# Mutating a minibinder against a type I restriction-modification M subunit

The binder covers a mostly helical surface, where hydrophobic side chains lie among charged and polar ones and several loops add to the site. This surface belongs to the target, a bacterial type I restriction-modification system subunit M N-terminal domain-containing protein.

The target sequence, possibly one domain of the protein: MNTENHSQTAAFLWSIADLLRGDFKQSQYGRIILPFTLLRRMECVLEPTKEAVIRESYAQEGRPDLVRERLLLRASGQQFFNASKLTLGTLSDTQTAADLMSYVQSFSKDAREIFEHFHFEDFVQQLSSANLLYQVVQRFAATDLSPERISNFGMGIIFE

The starting design is a 70-residue minibinder that meets the target with two helices and the loop between them: MKKEIEKISKILDELDDILQEGIDMLLKAWNGNENATLKDVLEFIRAMAYIASVQTELDKYQDFLKRKAQ

Predicted complex (target, then binder):
């Protein structure tokens, strides 16, 4: 990891920790930051095929779950998909928690289960009750975690 | 009882340090030069989720102890 990307990541994580201070215990930071980081990364990975997955989801509505899941996985080009039209940047500021959980529930089964293991919904509700949820969502939505944006190989070779 | 509550808080902080290290490892693996597949990353994340589950259960037990001490 080159020095520029590491510095930007550290500053971002520090800014999230600052938002959480006062409302959450330090021992809760990882349980909040990690699933949000995963969520944003998965969103970035899925972005190039998002429209194709959404179209396939409508076309395959009503099909058996196994058949539909296989076709959506193929459309995504990944080992997971998300069939929601939402993005982290388009969640409403008045229904943020509901929109976010709808977005998470639209992941393929194996990806959904990861967020269940983190007890993500509980922390979403806690962030909402603290009036921090929308801010946290917007901070992660603004962070570019796409593979094409953060290539160590590309950055390292250019700056010999 | 107050001692137990303090010990649990320390354990929760140490587990959080592990999760923060996991976040750093995750970002490094996703830079593409680490040769980690998406499958490998998801398996690692599943392991980190178990740590988060332990923290959640310890939080519940600590809350119980705090209510009992009132």
């Amino acid at each position: 990891m080159n020095t520029e990307n590491h510095s930007q990541t550290a500053a971002f994580l520090w800014s999230i920790a600052d938002l959480l201070r006062g409302d959450f215990k330090q021992s809760q930071y990882g349980r909040i930051i990690l699933p949000f980081t995963l969520l944003r990364r998965m969103e970035c990975v899925l972005e190039p095929t998002k429209e194709a997955v959404i179209r396939e989801s409508y076309a395959q509505e009503g099909r058996p779950d196994l058949v539909r899941e296989r076709l959506l996985l193929r459309a995504s080009g990944q080992q997971f998909f998300n069939a929601s039209k939402l993005t982290l940047g388009t969640l409403s500021d008045t229904q943020t928690a509901a929109d976010l959980m709808s977005y998470v529930q639209s992941f393929s089964k194996d990806a959904r289960e990861i967020f269940e293991h983190f007890h993500f919904e509980d922390f979403v509700q806690q962030l909402s009750s603290a009036n921090l949820l929308y801010q946290v969502v917007q901070r992660f939505a603004a962070t570019d975690l796409s593979p094409e944006r953060i290539s160590n190989f590309g950055m390292g070779i250019i700056f010999e | 009882m107050k001692k137990e509550i303090e010990k649990i808080s320390k354990i929760l902080d140490e587990l959080d340090d592990i999760l923060q290290e996991g976040i750093d490892m995750l970002l490094k693996a996703w830079n593409g030069n680490e040769n980690a597949t998406l499958k490998d990353v998801l398996e690692f994340i599943r392991a980190m989720a178990y740590i988060a589950s332990v923290q959640t259960e310890l939080d519940k037990y600590q809350d119980f102890l705090k209510r009992k001490a009132q």

Every structure and binding outcome here comes from computation rather than measurement. Each trial makes one mutation in the baseline, meaning the best binder design so far.

## Trial 1: I to Y at position 23

Q: Binder I23, in helix 1, rests against target I33 and L34. Is a variant with Y here predicted to outperform the baseline?

A: No, it is predicted to underperform and is dropped. No reliable bound structure emerges, so it is only an inference that the large, polar-tipped ring fits this hydrophobic patch poorly.

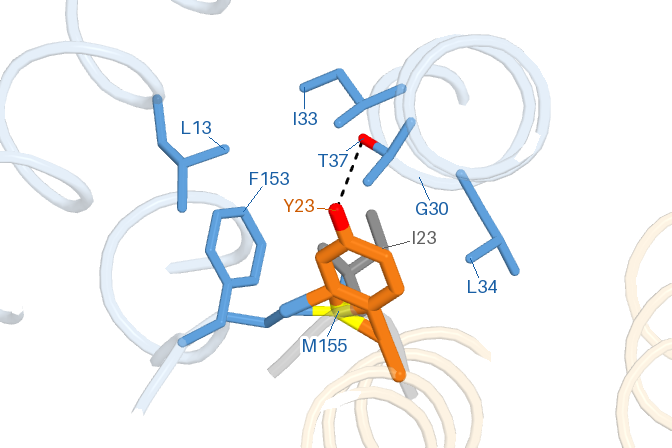
I to Y at position 23 near target I33 and L34, with the old side chain gray, the new one orange and target residues blue. Dashes in these pictures mark polar contacts in a single prediction; some don't hold up in repeat predictions, and the text doesn't count them.

## Trial 2: L to T at position 27

Q: Binder L27, in helix 1, touches target T9. Is it fair to say that T here beats the baseline in predicted binding?

A: No, it ranks lower, so L stays. The binder shifts, its T27 only grazes target M155 and G156, and its loop loses contacts with target L38 and I150. Threonine is probably too short and polar to replace leucine's packing.

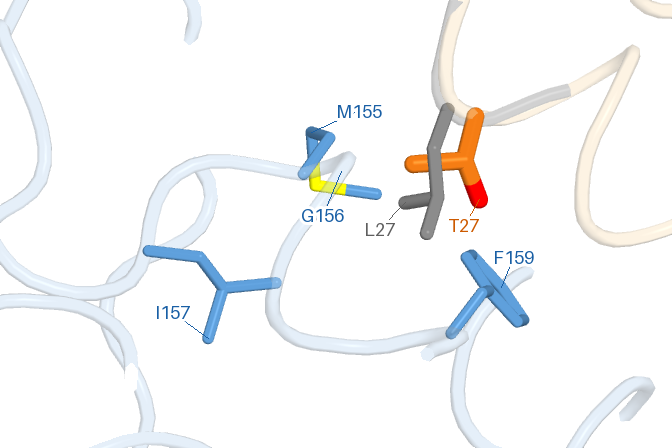
L to T at position 27 near target M155 and G156, with the old binder laid onto the new pose.

## Trial 3: D to N at position 16

Q: Binder D16, in helix 1, lies against target S27. Does predicted binding rise with N here?

A: Yes, it rises, and N16 enters the baseline. It keeps that contact and hydrogen-bonds to the backbone of target Q26 and G30. The binder shifts, reaching target A10 and W14 while losing a contact with target I150. Unlike aspartate, asparagine can donate side-chain hydrogen bonds, which probably suits this stretch of backbone.

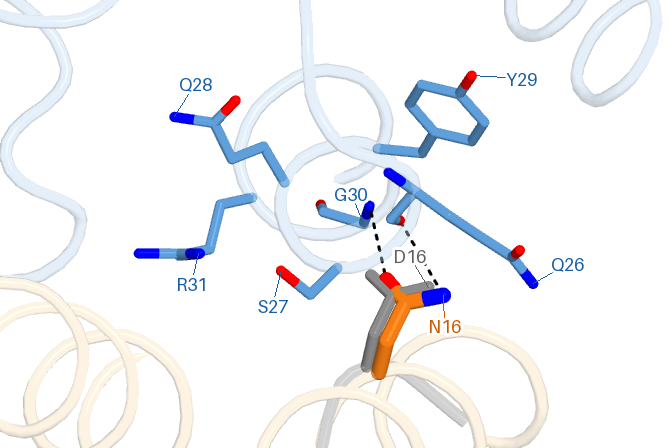
D to N at position 16, with target Q26, S27 and G30.

## Trial 4: A to S at position 52

Q: Binder A52, in helix 2, sits against target R31 and F118. Does S here give stronger, weaker or unchanged predicted binding?

A: Much weaker in the prediction, so A stays. Serine touches the same residues, but the pose moves. Binder S53 gains a hydrogen bond to target H119, while binder N16 loses its bonds to the target backbone. The spot may be too snug for even a hydroxyl.

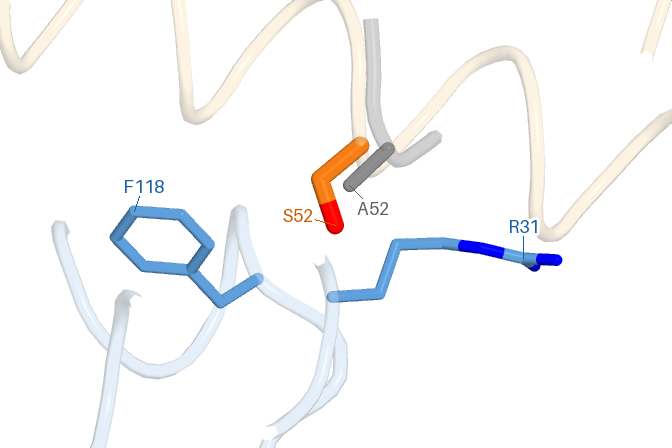
A to S at position 52, with target R31 and F118.

## Trial 5: M to L at position 48

Q: Binder M48, in helix 2, contacts target L34. Is L here good or bad for predicted binding?

A: Bad, so M stays. Leucine leaves target L34 and only brushes target F118, and the shifted pose costs binder N16 its hydrogen bonds. Methionine's longer, unbranched chain may reach where leucine cannot.

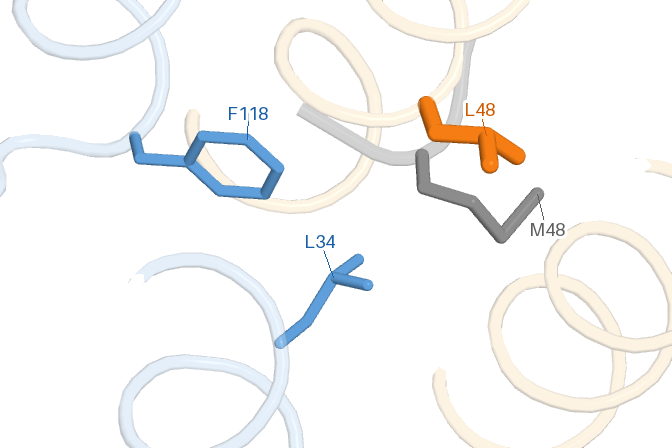
M to L at position 48, with target L34 and F118.

## Trial 6: Q to F at position 20

Q: Binder Q20, in helix 1, leans on target W14. Is a variant with F here expected to outperform the baseline?

A: Yes, it is, and F20 is carried forward. The ring settles against target Y29, G30, I33 and F159. As the pose shifts, helix 1 gives up contacts with target A10, L13 and W14, binder L26 meets target L38, and the backbone of binder W30 hydrogen-bonds to target R41. Burying the hydrophobic ring plausibly drives the gain.

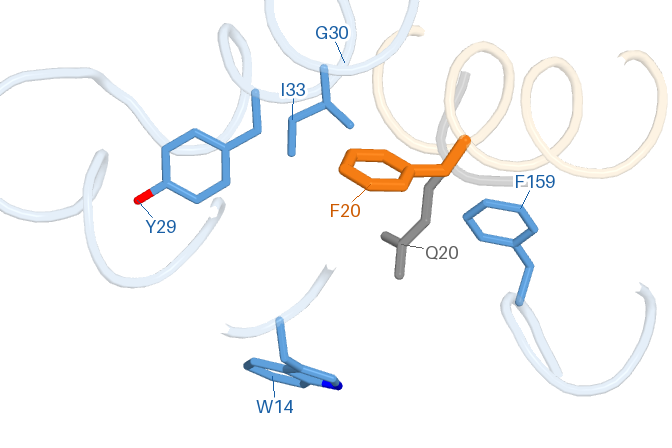
Q to F at position 20, with target W14, Y29, G30, I33 and F159.

## Trial 7: L to S at position 38

Q: Binder L38, in helix 2, touches target Q79, F80 and D110. Is it true that S here beats the baseline in predicted binding?

A: Yes, it ranks higher, and S38 joins the baseline. Serine only skims target Q78 and Q79, and binder D24 loses contact with target F159. These contacts do not explain the gain, though leucine may have been awkward among mostly polar neighbors.

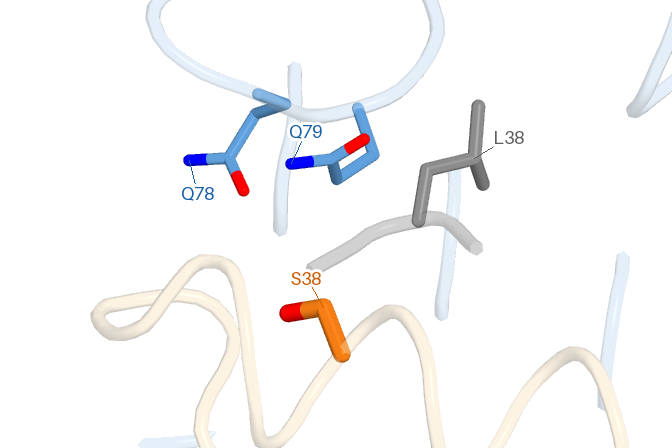
L to S at position 38 near target Q78 and Q79, with the old binder laid onto the new pose.

## Trial 8: I to L at position 23

Q: Binder I23, in helix 1, still rests on target I33 and L34. Does computed binding rise with L here?

A: No, it falls sharply, so I stays. Leucine contacts target L34 and T37 but not I33. Binder I45 gains a contact, while binder L19 and L27 lose some packing and binder Q55 loses its hydrogen bond to the backbone of target S27. The two side chains are isomers, so branching shape is the likely cause.

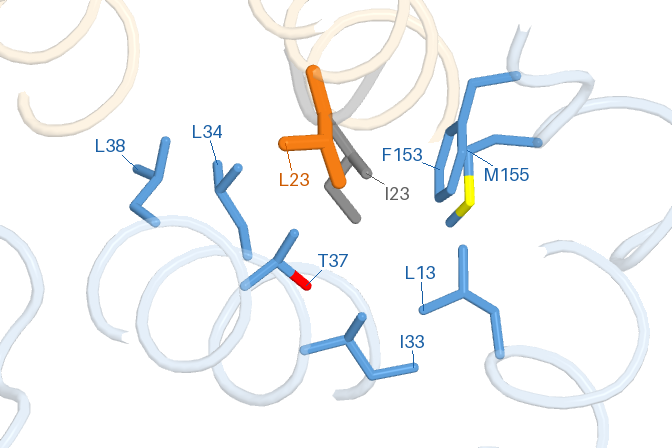
I to L at position 23, with target I33, L34 and T37.

## Trial 9: N to D at position 33

Q: Binder N33, in the loop, has no lasting contact with the target. Is the prediction for D here a stronger binder, a weaker binder or no change?

A: Essentially no change, and the baseline keeps N. Aspartate also finds no regular partner, so the new charge is probably too distant to matter.

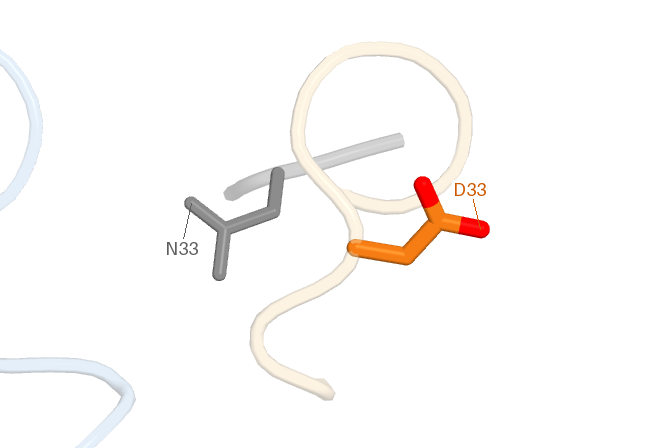
N to D at position 33, with no target residue close enough to draw.

## Trial 10: A to D at position 52

Q: Binder A52, in helix 2, nestles against target R31 and F118. Is D here good or bad for modelled binding?

A: Very bad, so A stays. The variant cannot be placed confidently on the target. Although target R31 could offer a salt bridge, this result and the serine one suggest little tolerance for extra bulk or polarity.

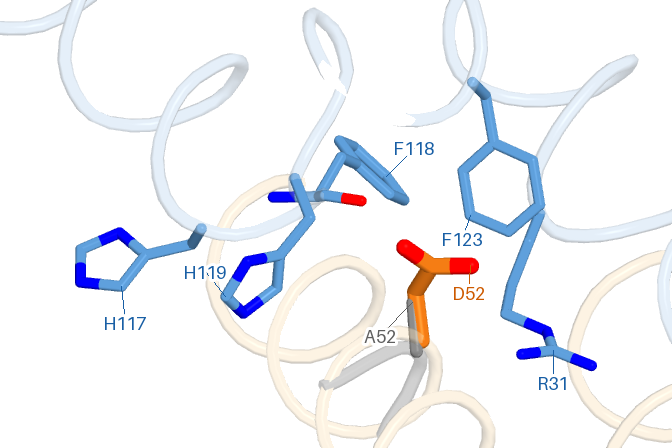
A to D at position 52 near target R31 and F118, with the variant laid onto the earlier design's pose.

## Trial 11: T to Q at position 56

Q: Binder T56, in helix 2, hydrogen-bonds to target R31. Does Q here outperform the baseline in predicted binding?

A: No, it underperforms, so T stays. Glutamine lies against target R31 and H119 without that bond, and binder L19 loses touch with target L34. New interactions elsewhere, including a salt bridge from binder D63 to target K25, apparently fail to compensate.

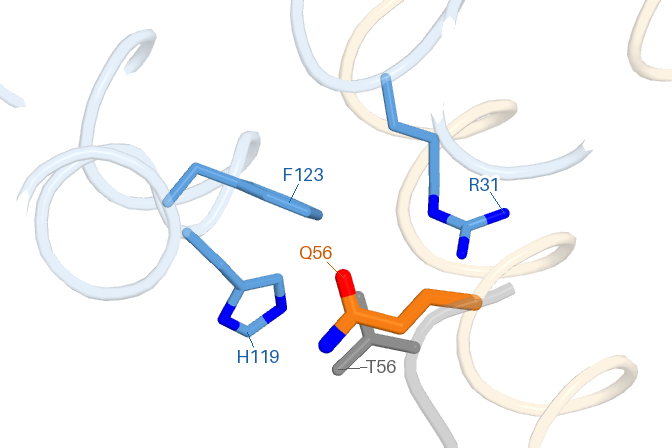
T to Q at position 56, with target R31 and H119.

## Trial 12: S to P at position 53

Q: Binder S53, in helix 2, lightly touches target H117 and H119. Can we say that P here beats the baseline in predicted binding?

A: No, it ranks far lower and is discarded. Local contacts look the same, while binder D63 gains a salt bridge to target K25 and binder W30 loses target M42. That hardly explains so large a drop. Proline lacks a backbone NH and probably destabilizes the helix.

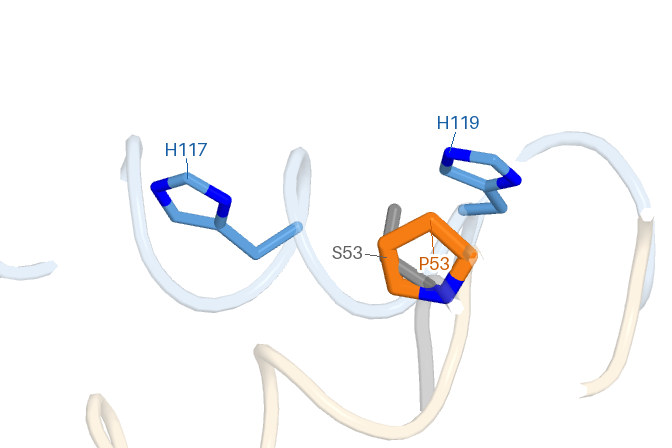
S to P at position 53, with target H117 and H119.

## Trial 13: L to V at position 12

Q: Binder L12, in helix 1, just grazes target S27. Is binding expected to rise with V here?

A: No, it is expected to fall, so L stays. Valine grazes the same residue, but binder D59 loses its salt bridge to target K25 and binder W30 loses target M42. The effect seems indirect, perhaps reflecting valine's lower preference for helices.

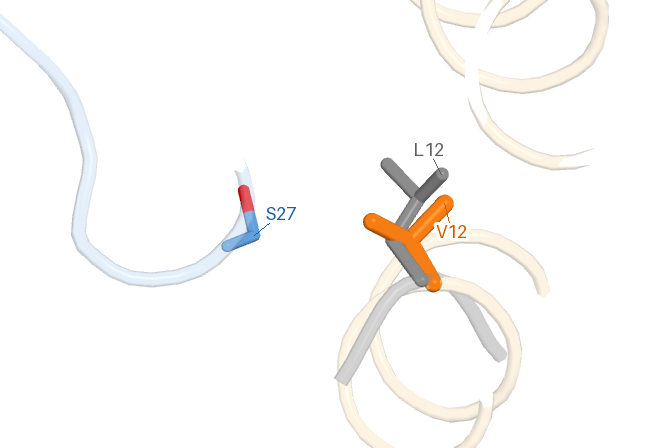
L to V at position 12, with target S27.

## Trial 14: N to D at position 16

Q: Binder N16, in helix 1, touches target S27 and hydrogen-bonds to the backbone of target Q26 and G30. Does returning to D make predicted binding stronger, weaker or no different?

A: Weaker, so N stays. Aspartate keeps target S27 and G30 but loses the bond to target Q26, consistent with a role for asparagine's hydrogen-bond donor.

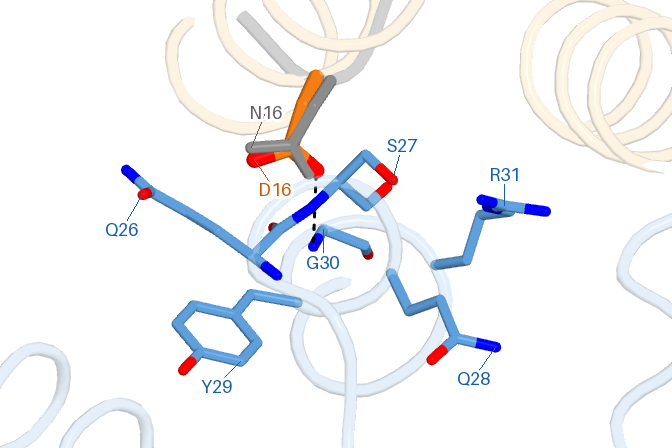
N to D at position 16, with target Q26, S27 and G30.

## Trial 15: R to N at position 46

Q: Binder R46, in helix 2, makes slight contact with target D110 and I114. Is N here good or bad for computed binding?

A: Bad, so R stays. Asparagine skims target I114 and H117, and binder T37 gains contact with target F80. The contacts give no clear reason, though arginine may supply a loose attraction to the acidic target D110.

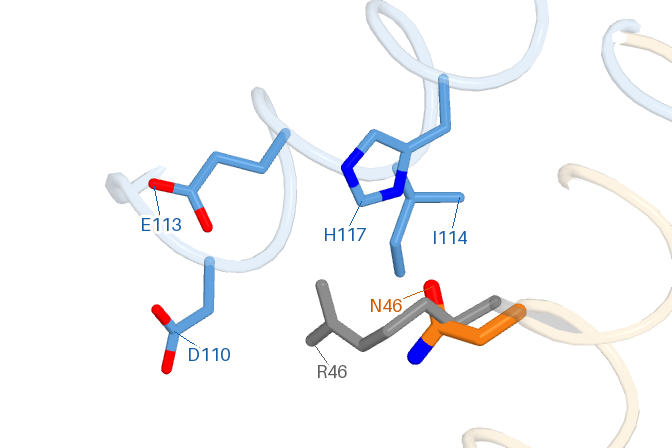
R to N at position 46, with target D110, I114 and H117.

## Trial 16: N to D at position 35

Q: Binder N35, early in helix 2, makes no consistent target contact. Is a variant with D here predicted to outperform the baseline?

A: No, they perform about alike, and N stays. Aspartate does not engage the target either, which probably explains the tie.

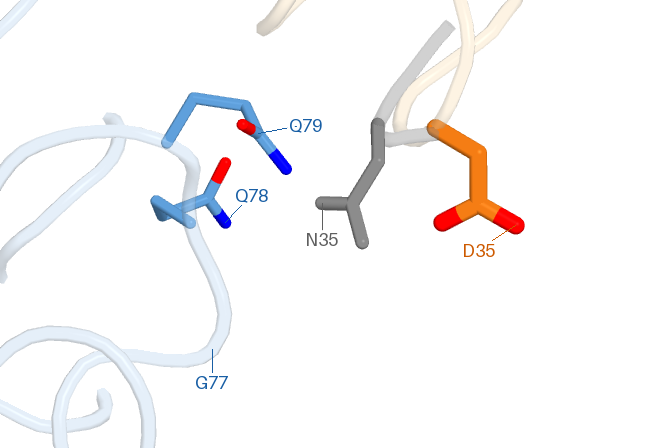
N to D at position 35, with target G77, Q78 and Q79.

## Trial 17: N to K at position 16

Q: Binder N16, in helix 1, bonds to the backbone of target Q26 and G30 while resting on target S27. Is it true that K here beats the baseline in predicted binding?

A: No, it falls far behind, so N stays. There is no dependable pose to inspect. Lysine can donate hydrogen bonds, but it may be too long for this spot or be repelled by target K25 and R31.

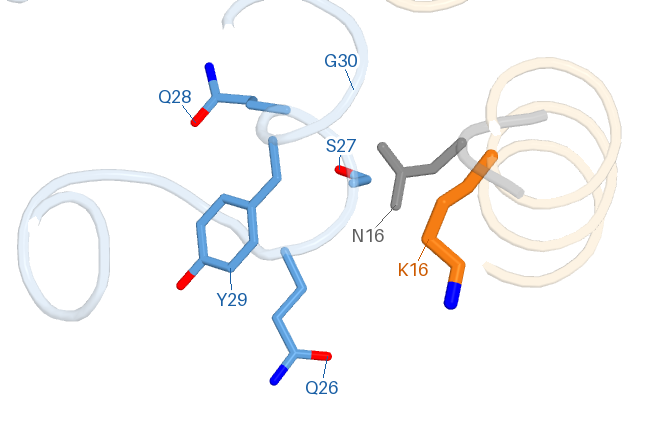
N to K at position 16, with target Q26, S27 and G30.

## The final design

The best design carries D to N at position 16, Q to F at position 20 and L to S at position 38. It is predicted to bind far better than the start, with a confidently modelled interface.

Its sequence: MKKEIEKISKILDELNDILFEGIDMLLKAWNGNENATSKDVLEFIRAMAYIASVQTELDKYQDFLKRKAQ

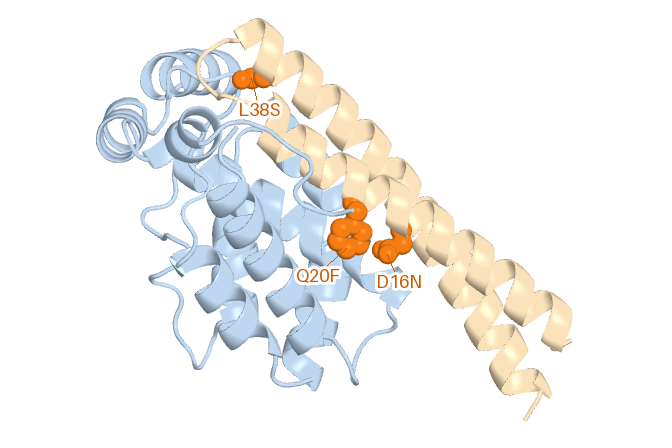
The final complex, with the target pale blue, the binder pale orange and the side chains that differ from the start as orange spheres.

## What this target wants from a binder

On binder helix 1, the predictions favor a short amide at position 16 to bond with the backbone of target Q26 and G30. They also favor an aromatic ring at 20 against target Y29, G30 and I33, isoleucine at 23 against target I33 and L34, and leucine at 27. Binder L19, L26 and the loop's W30 extend this hydrophobic face, though no trial tests them.

On binder helix 2, the predictions favor a flexible methionine at 48 against target L34, a small alanine at 52 against target R31 and F118, and threonine at 56 to hydrogen-bond with target R31. Among untested positions, binder Q55 and D59 also engage target R31, while binder L42, I45, A49 and Y50 add packing. At the binder's margins, serine is preferred to leucine at 38, and L12 and R46 are worth keeping despite little contact.

The predictions disfavor larger polar residues at binder position 52, either charge at 16, tyrosine at 23 and proline at 53. Even conservative changes to leucine at 23 or 48 lower predicted binding, whereas an acidic side chain at binder position 33 or 35 makes little difference.